# Substitutions in a nanobody directed at a Bradyrhizobium stabilization protein

The starting design is a 119-residue nanobody modelled against a stabilization protein from Bradyrhizobium, where it lies across a helix, the following loop and a nearby strand. All structures and outcomes here are computed; none is measured.

Target sequence: MKLRYARRARTDIDGIHEYISHHDQRAASAVVRRIQSASQLLAKYPGLGRGTDMVGVRVFPIVPFPYLIYYRVTGDALEVIHVRHGRRDAPKPEEVV

Starting design: EVQLLESGGGEVQPGGSLRLSCAASGFTVGLYVMSWYRQAPGKQREWVSVIIFNGQTDYAESVKGRFTISRDNAKNTLYLQMSSLRAEDTAVYYCAKEEIGDDGTRIYWGQGTLVTVKP

Numbering is sequential along each chain. Target Y45 is surrounded by the binder's framework residues Y37 and W47, V50 of CDR2 and E98 of CDR3. CDR2 also covers the target's hydrophobic L41, L48 and F60, while CDR3 meets the helix at Q40, L41 and K44.

## 1. F53W, D58S and E98G

In CDR2, F53 rests on target L41 and D58 on G47; binder E98 forms a salt bridge with K44 and a hydrogen bond to Y45. Together, the substitutions are predicted to make the nanobody bind far worse than the starting design. No reliable pose emerges. Losing the glutamate's polar contacts is a plausible cause, though this mutant does not isolate it.

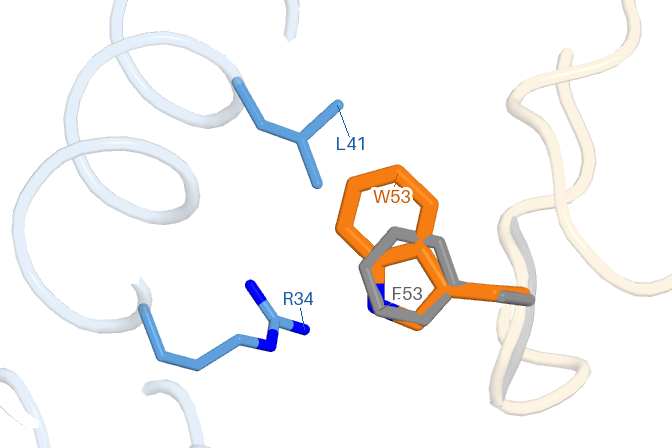
F53W laid onto the earlier pose near target R34 and L41, with the old side chain gray, the new one orange and target residues blue. Here and below, any dashes link polar atoms that lie close in one sampled model; the description keeps to bonds found in a majority of the models.

## 2. D102W

D102 in CDR3 only grazes target Q40. I would call its substitution a winner for predicted binding. W102 lies against target R33 and makes a backbone hydrogen bond to S37, although binder I100 and T105 lose contact with K44. The broad ring probably supplies packing surface that aspartate lacks. This becomes the best design so far.

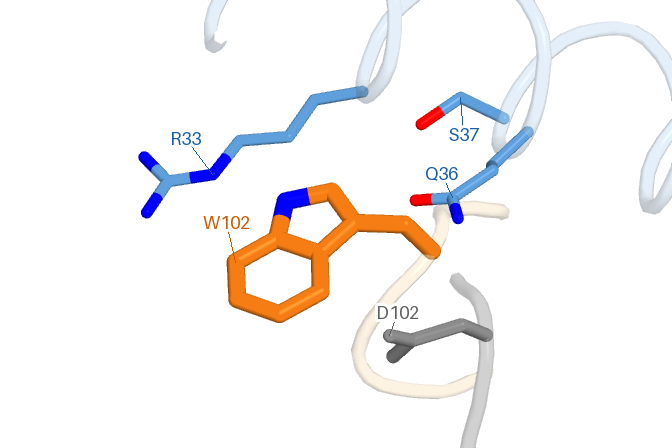
D102W near target R33, Q36 and S37, with the old binder laid onto the new pose.

## 3. I52V, E98S and I100L

Binder I52 contacts target L41, L48 and F60, E98 engages K44 and Y45, and I100 meets Q40, L41 and Y45. This mutant's predicted binding is far weaker than that of the best design so far. It cannot be placed with confidence, perhaps because three central side chains change at once.

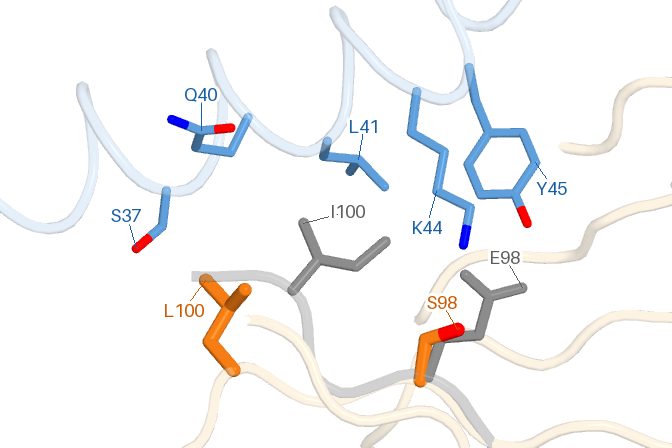
I100L and E98S on the earlier pose, with target S37, Q40, L41, K44 and Y45.

## 4. G30S, D58S and W102F

G30 in CDR1 has no steady partner, while D58 touches target G47 and W102 engages R33 and S37. The predicted outcome is essentially no change in affinity, and the substitutions are not kept. Binder S30 still lacks a steady contact, S58 meets G47 and L48, and F102 retains the tryptophan's contacts while adding Q36. A smaller aromatic ring appears sufficient.

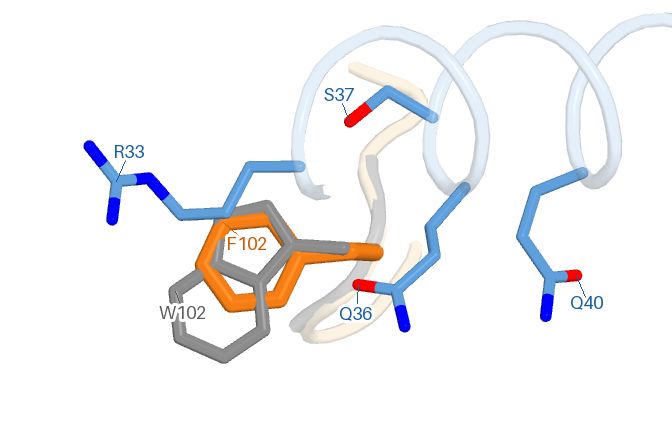
W102F with target R33, Q36, S37 and Q40.

## 5. V33W, V50F and I100F

V33 in CDR1 sits against target L41, V50 against Y45, and I100 against both and Q40. Relative to the best design so far, these substitutions greatly weaken the modelled association. The pose is uncertain; three larger aromatic side chains may overfill the centre of the interface.

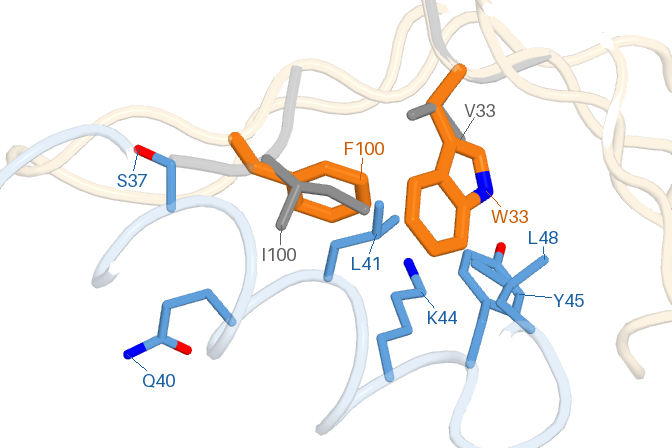
I100F and V33W on the earlier pose, with target S37, Q40, L41, K44, Y45 and L48.

## 6. S35M, W102Y and I107Q

S35 in CDR1 brushes target Y45, W102 engages R33 and S37, and I107 in CDR3 just reaches K44. The substitutions make predicted binding far worse, and no dependable pose remains. Since phenylalanine seems tolerated at 102, crowding of target Y45 by methionine is a reasonable but unproven suspect.

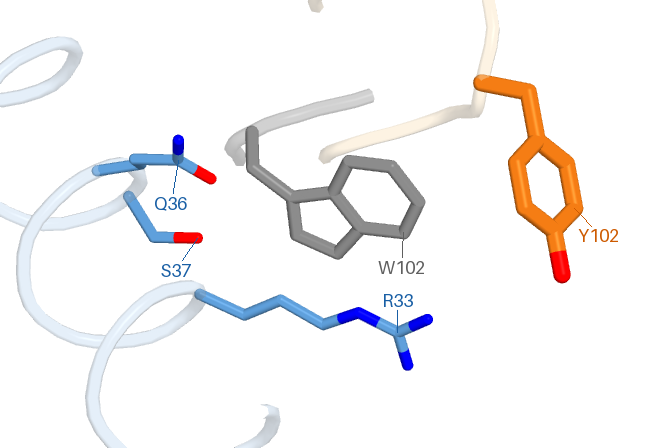
W102Y on the earlier pose, with target R33, Q36 and S37.

## 7. G101N and I107R

In CDR3, G101 lightly contacts target S37 and Q40, and I107 skims K44. I would count this pair a loser for predicted binding. N101 stays marginal and binder D58 gains a hydrogen bond to the G47 backbone, but R107 brings a positive charge close to target K44. Repulsion is the likely cost.

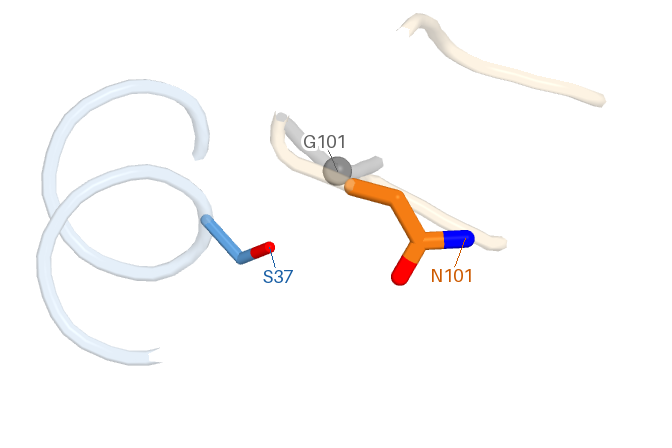
G101N with target S37.

## 8. E99R and W102D

E99 in CDR3 makes no lasting contact, whereas W102 engages target R33 and S37. The predicted outcome is a loss of affinity. R99 finds no steady partner and D102 merely grazes Q40, although binder T105 regains K44. Reversing mutant 2 probably contributes in this background, as may the charge reversal at 99.

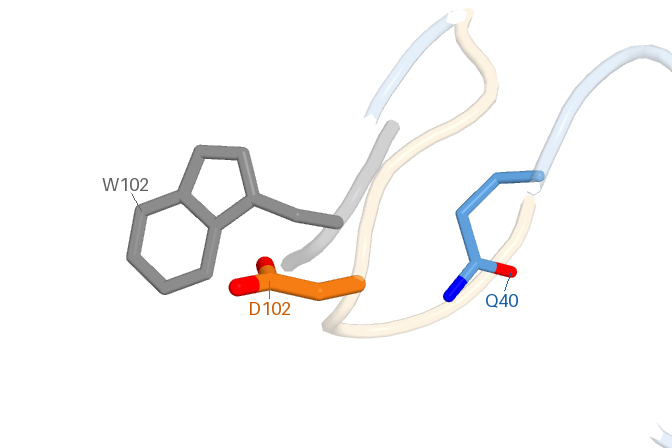
W102D near target Q40, with the old binder laid onto the new pose.

## 9. W102F and I107V

Binder W102 contacts target R33 and S37, and I107 lies at the edge of K44. This mutant's computed binding is on par with that of the best design so far, which is retained. F102 again keeps both contacts and adds Q36, while V107 remains peripheral, suggesting that both conservative changes are tolerated.

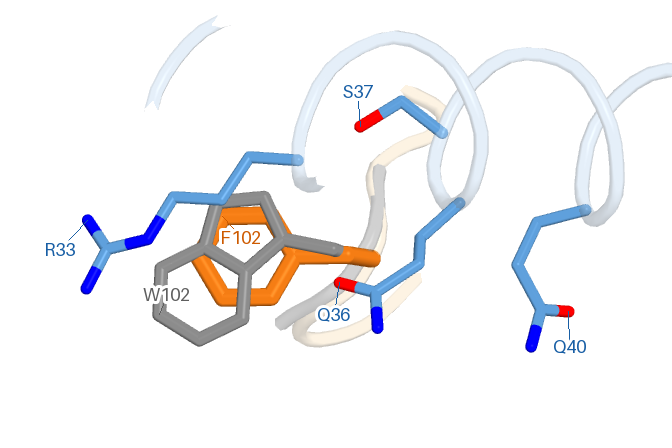
W102F beside target R33, Q36, S37 and Q40.

## 10. S35R

The binder's small S35 only just reaches target Y45. Relative to the best design so far, arginine sharply weakens the predicted association. No trustworthy pose results. A long cationic side chain probably lacks room beside Y45 and may also repel target K44.

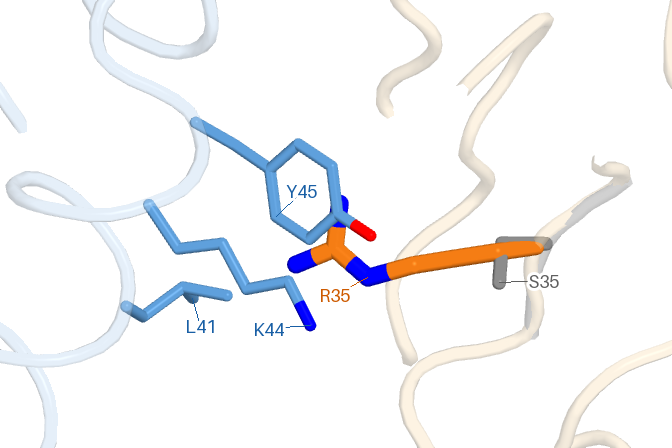
S35R on the earlier pose, with target L41, K44 and Y45.

## 11. Q56S, G101T and G104T

Q56 in CDR2 hydrogen-bonds to the backbone of target L48; in CDR3, G101 brushes S37 and Q40, and G104 has no steady contact. These substitutions are predicted to make the nanobody bind better, and all three are carried forward. S56 trades the hydrogen bond for packing against L48, the threonines add no contacts, and binder I100 loses Y45. The contacts do not explain the gain, though replacing two glycines might stiffen CDR3.

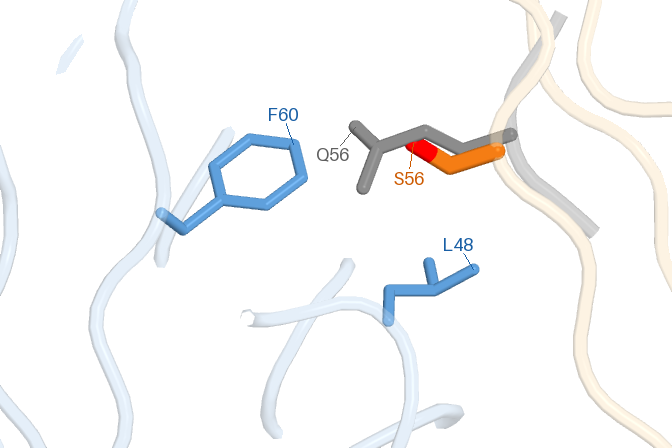
Q56S with target L48 and F60.

## 12. T101Q and W102K

Binder T101 skims target S37 and Q40, while W102 now lies against R33 and Q36 and keeps its backbone bond to S37. I would call this pair a heavy loser for predicted binding. Q101 grazes Q40, K102 shifts its packing and backbone bond to Q40, and binder I100 regains K44. Lysine may be unwelcome near the positive target R33, but its effect is not isolated.

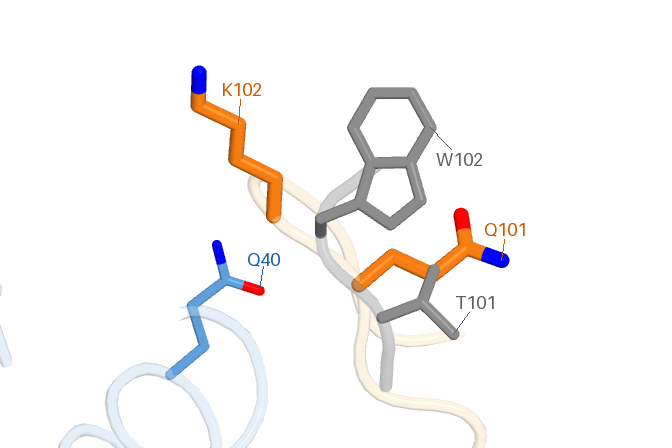
W102K and T101Q near target Q40, with the old binder laid onto the new pose.

## 13. V33E, I52S and S56N

Binder V33 touches target L41, S56 touches L48, and I52 contacts both and F60. The predicted outcome is a large loss of affinity. The mutant has no well-defined pose, plausibly because burying charged and polar groups against this hydrophobic patch is costly.

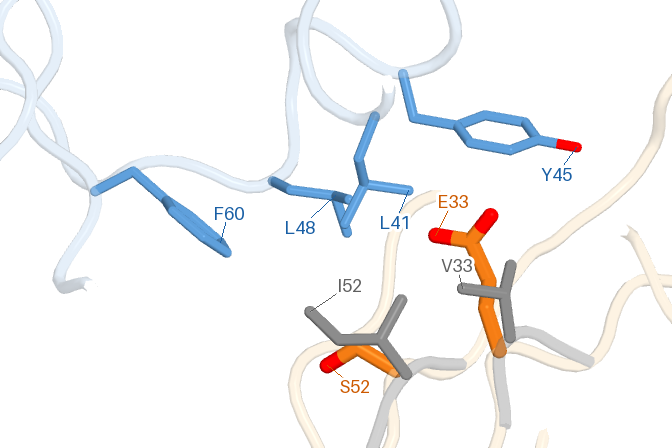
I52S and V33E on the earlier pose, with target L41, Y45, L48 and F60.

## 14. E98Q

Binder E98 pairs with target K44 and both hydrogen-bonds to and rests against Y45. The glutamine mutant's predicted binding is far weaker than that of the best design so far. Q98 preserves the Y45 contacts, but the salt bridge disappears and binder F53 loses L41. Because the two side chains are so similar in shape, the charge is very likely what matters.

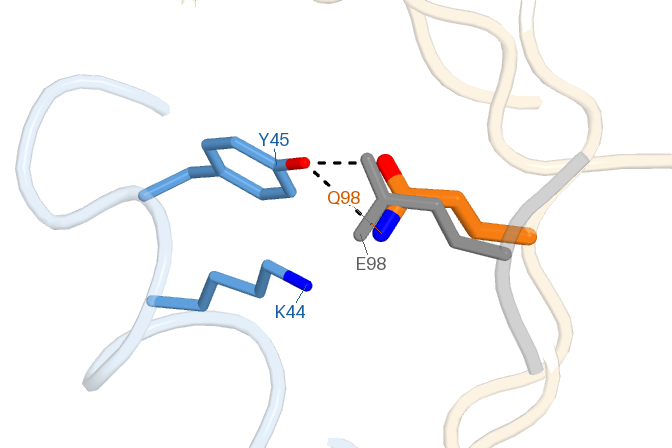
E98Q with target K44 and Y45.

## 15. F53L and I100R

Binder F53 and I100 both lean on target L41, and I100 also meets Q40. Relative to the best design so far, the pair greatly weakens the computed association. Its placement is unreliable. Arginine seems poorly suited between the target's nonpolar L41 and positive K44, and the lost ring at 53 may add to the penalty.

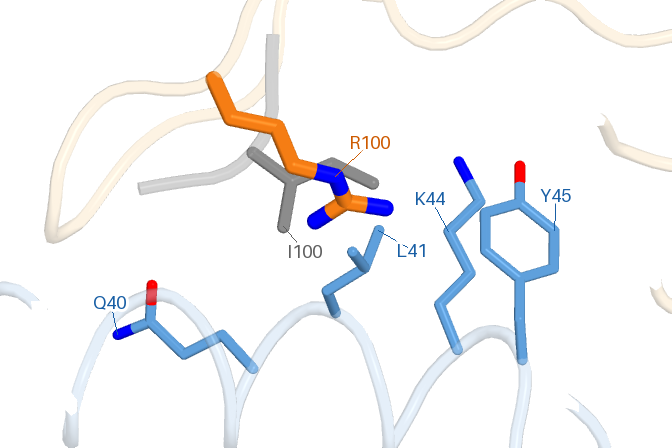
I100R with target Q40, L41, K44 and Y45.

## 16. I52L

Binder I52 sits among target L41, L48 and F60. Leucine here is predicted to make the nanobody bind far worse, leaving no convincing pose. Size and hydrophobicity hardly change, so the different branching probably fits this confined site badly.

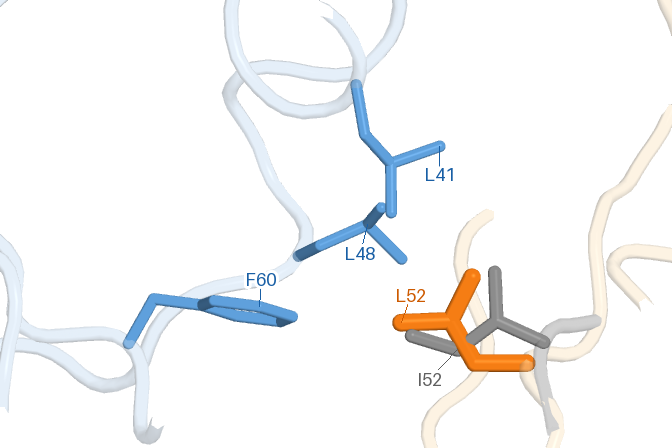
I52L with target L41, L48 and F60.

## 17. V50L, S56W and I107Q

Binder V50 contacts target Y45, S56 contacts L48, and I107 brushes K44. I would judge this combination a loser by a wide margin for predicted binding. The pose is unresolved. Added bulk in CDR2 may obstruct the target loop, although I107Q, shared with mutant 6, could also contribute.

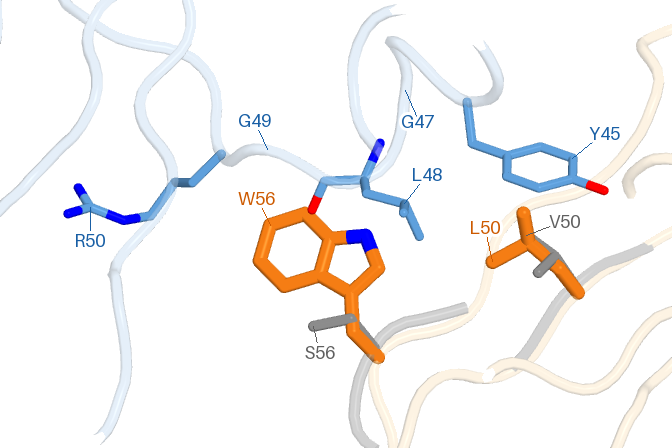
S56W and V50L on the earlier pose, with target Y45, G47, L48, G49 and R50.

## 18. I52A and W102D

Binder I52 contacts target L41, L48 and F60, while W102 engages R33, Q36 and S37. The predicted outcome is a gain of affinity, and both substitutions are kept. A52 retains L48 and F60, and D102 rests on Q36. Binder V50 now reaches L48, while binder N54 meets F60 and hydrogen-bonds to the P61 backbone. Alanine may let CDR2 settle closer. Aspartate's earlier showing at 102 points to I52A as the source of the gain, but it is never tested alone.

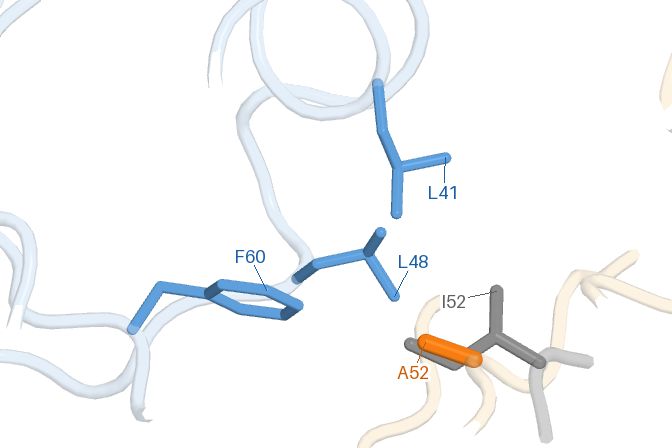
I52A with target L41, L48 and F60.

## What the predictions favor

Mutant 18 is the best design overall, with a confidently modelled interface and far better predicted binding than the start. It carries I52A, Q56S, G101T and G104T, with position 102 back at aspartate.

Final design: EVQLLESGGGEVQPGGSLRLSCAASGFTVGLYVMSWYRQAPGKQREWVSVIAFNGSTDYAESVKGRFTISRDNAKNTLYLQMSSLRAEDTAVYYCAKEEITDDTTRIYWGQGTLVTVKP

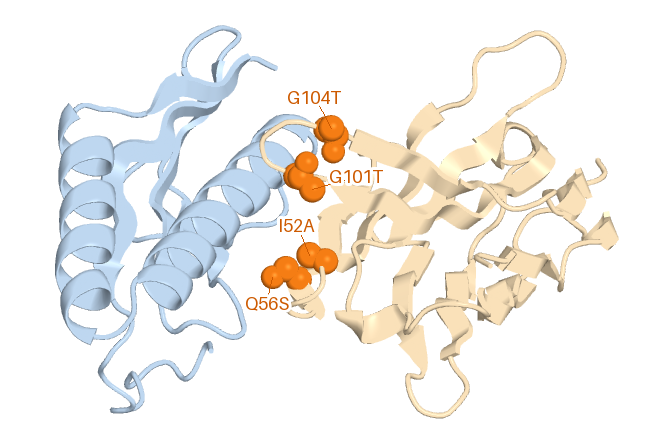
The final complex, with the target pale blue, the binder pale orange and side chains that differ from the start as orange spheres.

The predictions favor a negative charge at binder position 98 to pair with target K44, with binder Y37, W47 and V50 surrounding target Y45. They favor nonpolar V33, F53 and I100 against target L41, and a CDR2 in which small A52 and S56 meet L48 while N54 reaches F60, P61 and V63. An aromatic residue at 102 helps in the earlier background, but the best design does without it.

The clearest things to avoid are a neutral residue at 98, leucine at 52 and arginine at 35. Combined substitutions also argue, less directly, against extra bulk at 33, 50 and 100, charged groups on the target's hydrophobic patch, and positive charges beside its K44 or R33.